Scientist: The target is an anti-sigma factor antagonist from Steroidobacteraceae.

Target sequence: MEPKDYTMDLDQKLSMGELRVDGEMTIYRANEVAQTLFASVRAHAGDVKLDLSEVSEFDTAGLQLVLMARRIVEANGHRLDLVRPSQCVAEVLDLCNVALTTDPTQAAA

Starting binder sequence: MKRERIERLLKLLESFLENSEYLAKIIKKEGEPELPEEFADILFSLVPRLIKRIKFDSKEVKKIFKKIFDFFEKVFEILFS

All structures and binding changes here are computed predictions, not measurements.

Is changing the binder's Ser15 to Gly and Glu32 to Gln an upgrade?

Colleague: No, more of a predicted sidegrade. Position 15 is in the first helix and position 32 in the loop after it. Neither the start nor this mutant can be placed reliably on the target, so there are no contacts to compare. The start remains the working design.

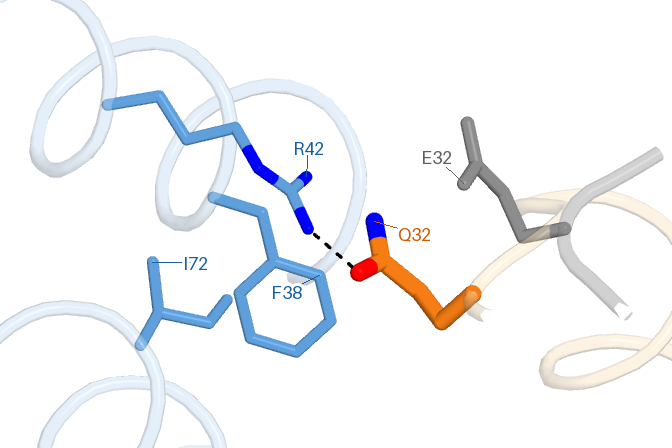
Binder Glu32 to Gln, with the old side chain gray, the new one orange, and target Phe38, Arg42 and Ile72 blue. Dashes in these pictures mark polar contacts in a single prediction; only those that persist from model to model count as bonds in the text.

Scientist: Should I prioritize Glu38 to Asp with Ile42 to Val when choosing which binders to make?

Colleague: Yes, predicted binding rises, and both edits are kept. The binder now has a defined position. On its second helix, Asp38 rests against target Leu67 and forms a salt bridge with target Arg70, while Val42 meets target Cys96. Each edit trims a carbon but preserves the chemistry, perhaps letting the helix sit closer. Their contributions can't be separated.

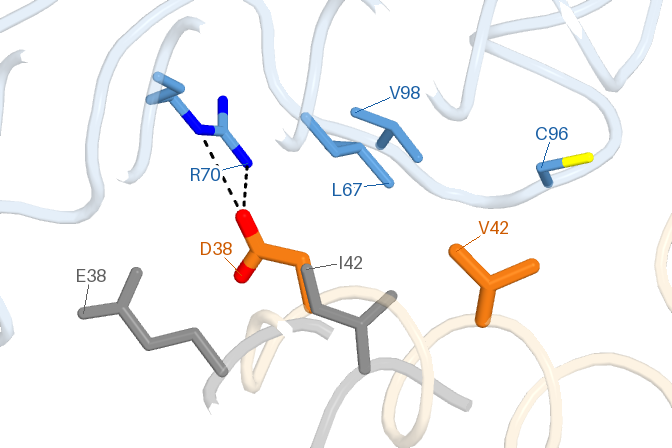
Glu38 to Asp and Ile42 to Val near target Leu67, Arg70 and Cys96, with the old binder laid onto the new pose.

Scientist: How's binding affected by Leu12 to Asn?

Colleague: Very negatively, in the prediction. Leu12, on the binder's first helix, lies against the target's Thr60 and Leu95. With Asn, no dependable pose emerges, probably because a polar amide is a poor substitute in a hydrophobic contact.

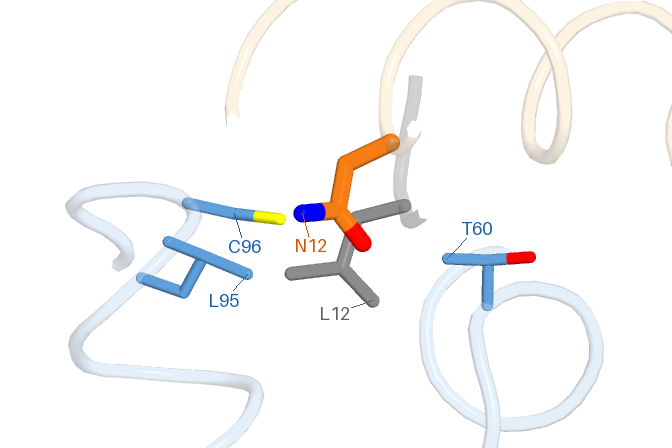
Leu12 to Asn beside target Thr60, Leu95 and Cys96.

Scientist: Does Asn19 to Trp leave binding intact?

Colleague: No, it impairs modelled binding. The first helix's Asn19 hydrogen-bonds to target Thr60 and Gln64, and the mutant's placement is uncertain. A bulky indole ring likely can't reproduce the amide's bonds in that space.

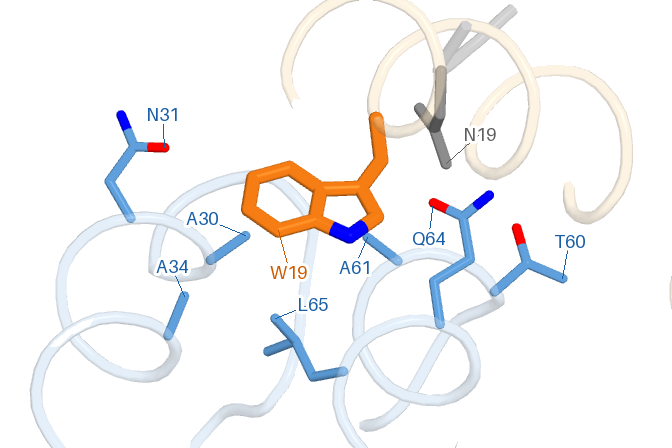
Asn19 to Trp among target residues including Asn31, Thr60, Ala61 and Gln64.

Scientist: Suppose I say Leu12 to Lys would impair recognition of the target. True?

Colleague: True, recognition is expected to suffer badly. Leucine's packing with target Thr60 and Leu95 gives way to a complex with no clear arrangement. Lysine has a long carbon stem, but burying its charged tip there would presumably be costly.

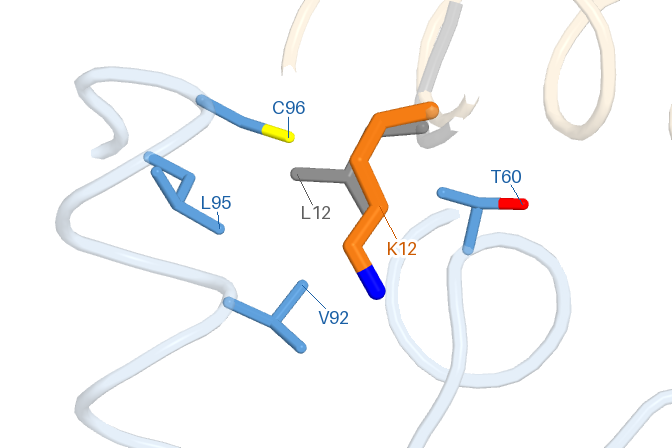
Leu12 to Lys near target Thr60, Val92, Leu95 and Cys96.

Scientist: Could Tyr22 to Phe with Phe39 to Ala weaken the interaction?

Colleague: Yes, it's predicted to weaken greatly, leaving no trustworthy pose. On the first helix, Tyr22 touches target Ile27, Ala30 and Asn31, and hydrogen-bonds to that asparagine's backbone. On the second, Phe39 covers target Gln64, Leu67 and Met68. The edits remove a hydroxyl and a ring, respectively, and either loss could be responsible.

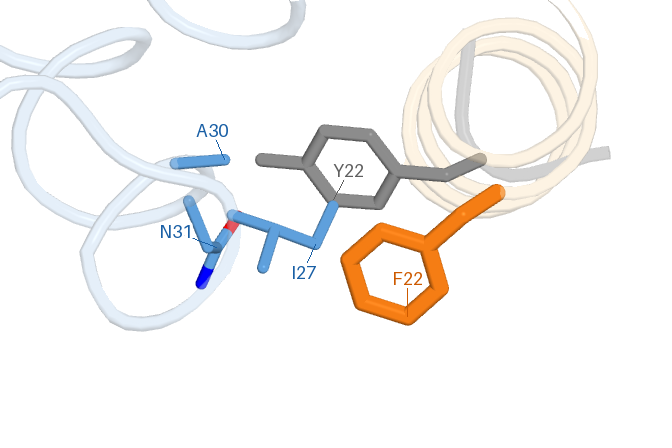
Tyr22 to Phe beside target Ile27, Ala30 and Asn31.

Scientist: Is Glu30 to Met an upgrade?

Colleague: Yes, a predicted upgrade, and it joins the working design. At the end of the first helix, Glu30 contacts target Phe38 and forms a salt bridge with target Arg42. Met gives up the bridge, keeps the Phe38 contact and a backbone hydrogen bond to Arg42, and also reaches target Gln35. A flexible nonpolar chain seems to suit this spot beside an aromatic ring.

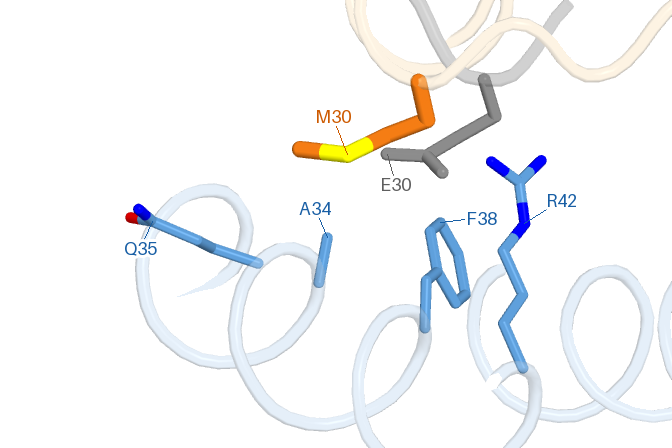
Glu30 to Met with target Ala34, Gln35, Phe38 and Arg42.

Scientist: Does Leu23 to Lys deserve priority?

Colleague: No, deprioritize it; computed binding falls steeply. Leu23, on the first helix, leans on target Gln64, and the mutant has no convincing placement. Glutamine has a polar tip, but its carbon stem may be better served by a hydrophobic neighbour than by a charge.

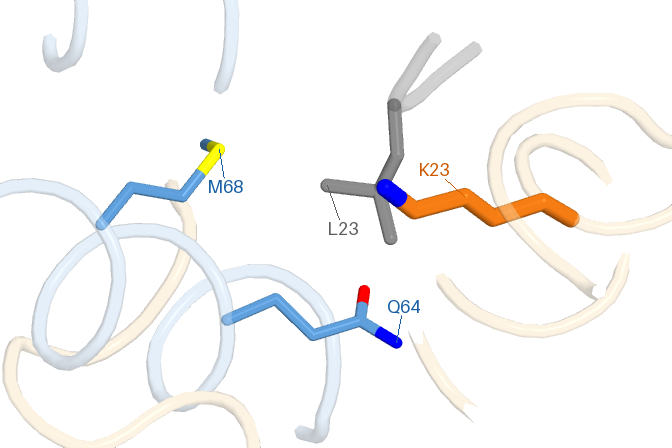
Leu23 to Lys near target Gln64 and Met68, with the mutant laid onto the earlier design's pose.

Scientist: How do Phe16 to Trp and Glu32 to Gln together affect binding?

Colleague: Negatively, by a large predicted margin. On the first helix, Trp16 still touches target Thr60 and Gln64 but loses the backbone hydrogen bond to Gln64. In the loop, Gln32 reduces a salt bridge with target Arg42 to a hydrogen bond, and contacts target Met68 instead of Ile72. Some packing appears elsewhere, but binder Glu34 loses its salt bridge to target Arg71. Extra bulk, lost charge or both may be the cause.

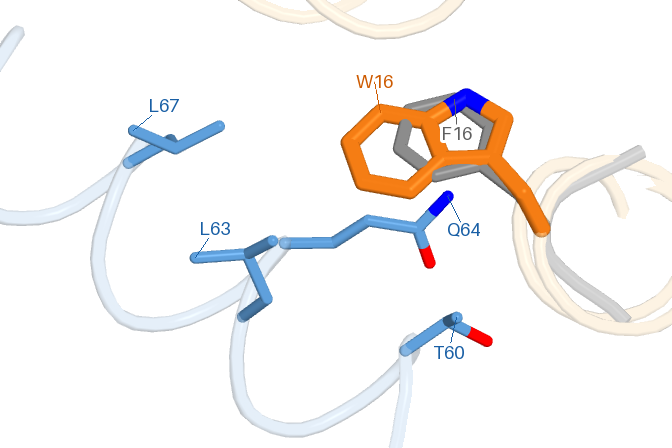
Phe16 to Trp with target Thr60, Leu63, Gln64 and Leu67.

Scientist: Does binding stay intact with Leu12 to Ser?

Colleague: No, predicted binding is severely impaired. Serine only grazes target Thr60 and Leu95, and binder Arg8 loses a salt bridge to target Glu91. New contacts farther along the helix don't compensate. With Asn, Lys and Ser all faring poorly, this position appears to need hydrophobic bulk.

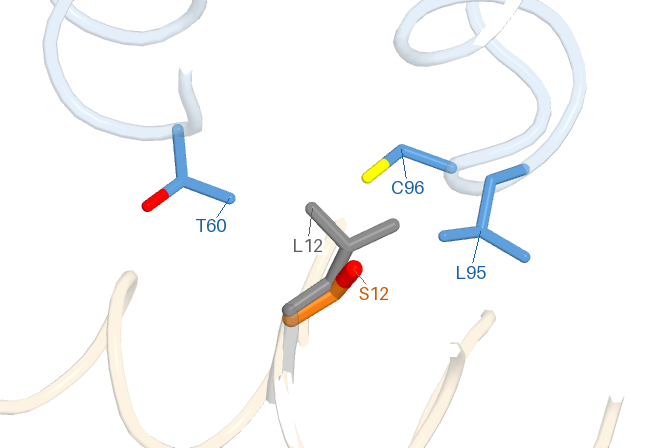
Leu12 to Ser beside target Thr60, Leu95 and Cys96.

Scientist: True or false: Phe39 to Leu would impair recognition?

Colleague: False; modelled recognition improves, so Leu39 is carried forward. It keeps the contacts with target Gln64 and Met68 but lets go of Leu67, and the binder shifts. Binder Leu12 now reaches target Cys96, and binder Asn19 reaches target Ile27, though binder Arg5 no longer rests on target Leu95. The smaller side chain may let the helices seat better overall.

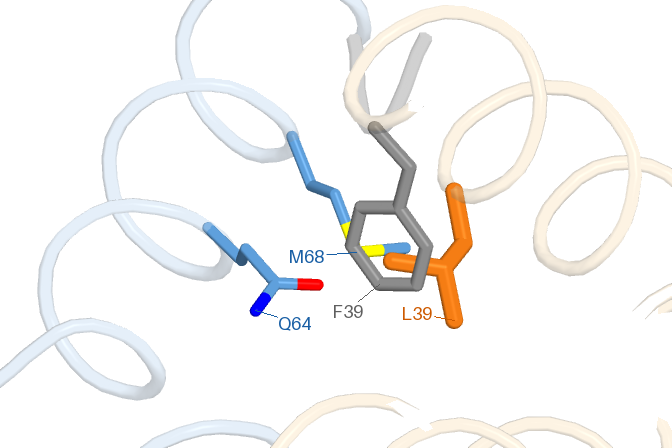
Phe39 to Leu near target Gln64 and Met68, with the old binder laid onto the new pose.

Scientist: Could Leu35 to Ser with Leu43 to Glu weaken the interaction?

Colleague: Yes, the prediction is much weaker. Both are on the second helix. Leu35 nestles against target Phe38 and Met68, whereas serine holds no lasting contact. Glu43 gains a hydrogen bond to target Gln64, which leucine only brushes, but binder Ser15 and Asn19 lose bonds to target Thr60. Lost hydrophobic cover could explain it, as could the added charge.

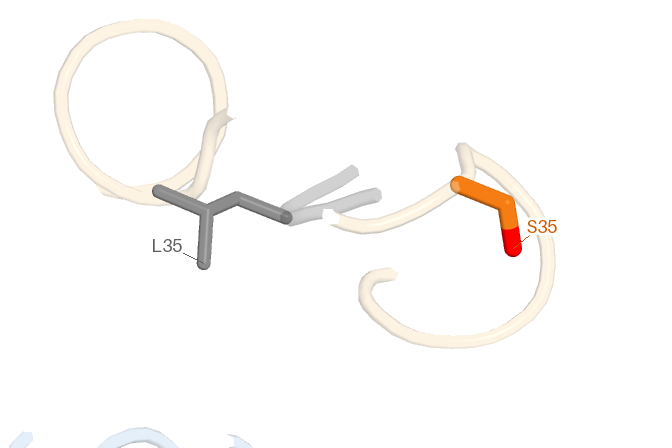
Leu35 to Ser, with the old binder laid onto the new pose and no target residue close enough to draw.

Scientist: Would Asn19 to Gln with Lys29 to Ala be an upgrade?

Colleague: Yes, it's computed to be one, and both enter the working design. Gln19 keeps the hydrogen bond to target Thr60, adds bonds to the backbone of Thr60 and Ala61, and moves its packing from target Ile27 and Ala61 to Asp59. Position 29, late in the first helix, has no stable target contact either way. The longer amide is a plausible explanation, though no mutant isolates it.

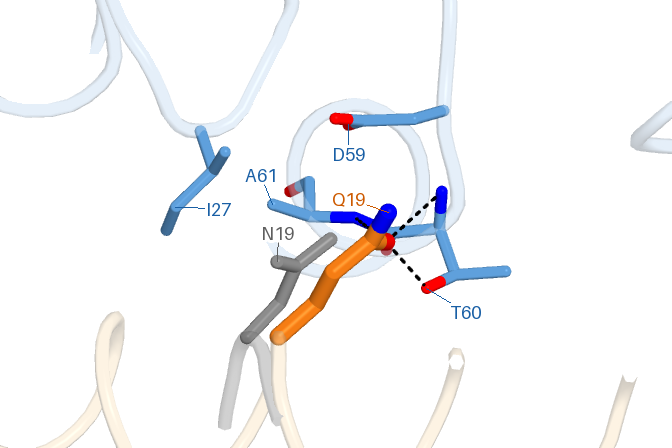
Asn19 to Gln among target Ile27, Asp59, Thr60 and Ala61.

Scientist: Should I prioritize Leu17 to Phe with Arg49 to Asn?

Colleague: Yes, expected binding rises, and both are kept. Neither Leu nor Phe at 17, in the first helix, steadily engages the target, and Asn49, in the second, drops arginine's hydrogen bond to the backbone of target Asn97. Elsewhere, binder Arg5 gains contacts with target Asp94 and Leu95, and binder Ser15 bonds to target Thr60. The edited residues' own contacts don't explain the gain.

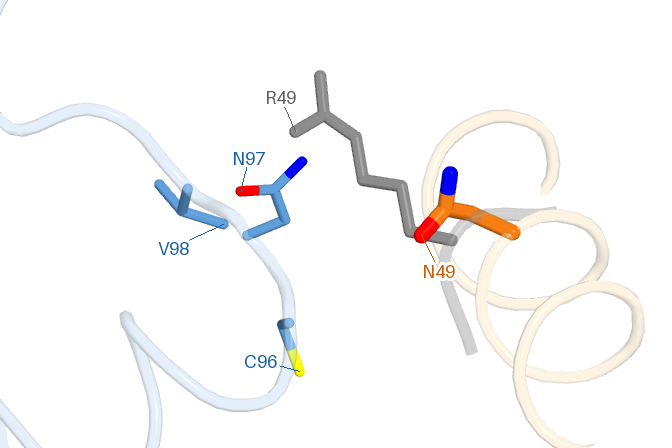
Arg49 to Asn near target Cys96, Asn97 and Val98.

Scientist: How's binding affected by Ala40 to Leu with Leu46 to Ile?

Colleague: It isn't, really, in the prediction, so the working design stays as it is. On the second helix, position 40 has no consistent target contact before or after. Ile46 keeps target Leu67 and trades target Leu63 for Cys96, apparently an even hydrophobic exchange.

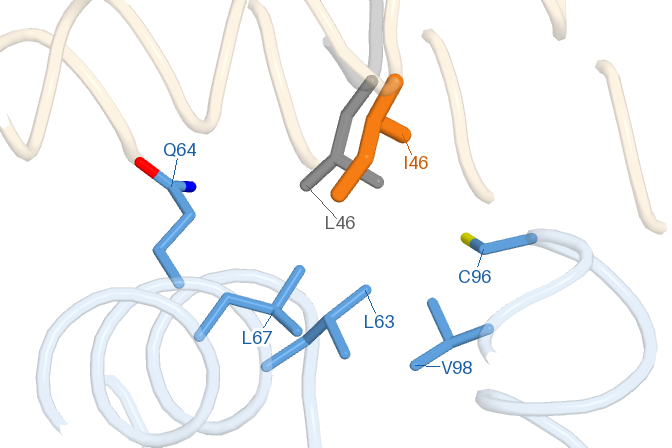
Leu46 to Ile among target residues including Leu63, Leu67 and Cys96.

Scientist: Do Leu35 to Ile and Arg53 to Phe leave binding intact?

Colleague: No, modelled binding drops sharply. On the second helix, Ile35 retains target Met68 but loses target Phe38, while Phe53 gives up arginine's hydrogen bond to the backbone of target Leu95. Isoleucine branches differently and a phenyl ring can't donate that bond, so either edit could matter.

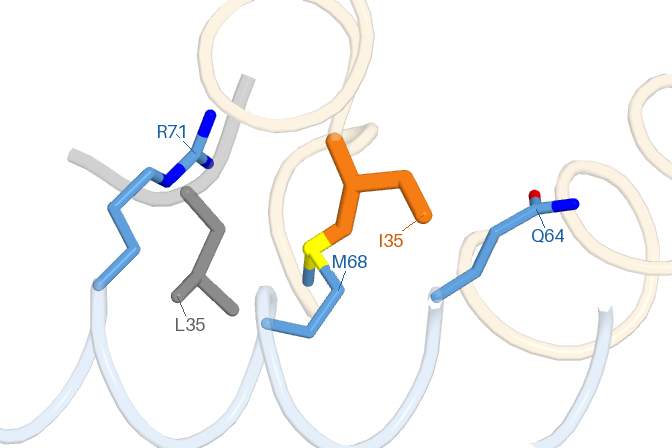
Leu35 to Ile near target Gln64, Met68 and Arg71, with the old binder laid onto the new pose.

Scientist: Which design comes out best overall?

Colleague: The one carrying Leu17 to Phe, Asn19 to Gln, Lys29 to Ala, Glu30 to Met, Glu38 to Asp, Phe39 to Leu, Ile42 to Val and Arg49 to Asn. It is predicted to bind far better than the start, with a confidently modelled interface.

Final sequence: MKRERIERLLKLLESFFEQSEYLAKIIKAMGEPELPEDLADVLFSLVPNLIKRIKFDSKEVKKIFKKIFDFFEKVFEILFS

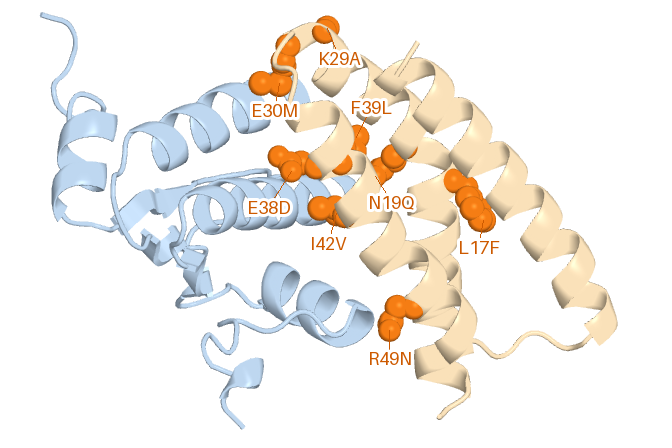
The final complex, with the target pale blue, the binder pale orange and side chains that differ from the start as orange spheres.

Scientist: What does this target want from a binder?

Colleague: The predictions favor a hydrophobic face spanning both helices. Binder Leu12 meets target Leu95, binder Phe16 and Leu23 meet target Gln64, and binder Met30 and Leu35 cover target Phe38. Moderate size appears to suit the second helix, where Leu39, Val42 and Leu46 line the target's Leu63, Gln64, Leu67 and Met68.

They also favor an amide at binder position 19, where Gln hydrogen-bonds to target Asp59 and Thr60, and complementary charges around the face. In the final model, binder Arg5 pairs with target Asp94, binder Glu32 with target Arg42, and binder Asp38 and Asp41 with target Arg71, while binder Arg53 bonds to the backbone of target Leu95.

On the binder, they argue against polar residues at 12, lysine at 23 and tryptophan at 19. Enlarging Phe16, replacing Tyr22, Leu35 or Arg53, neutralizing Glu32, cutting position 39 to alanine and charging position 43 also look risky, though that evidence comes only from paired edits.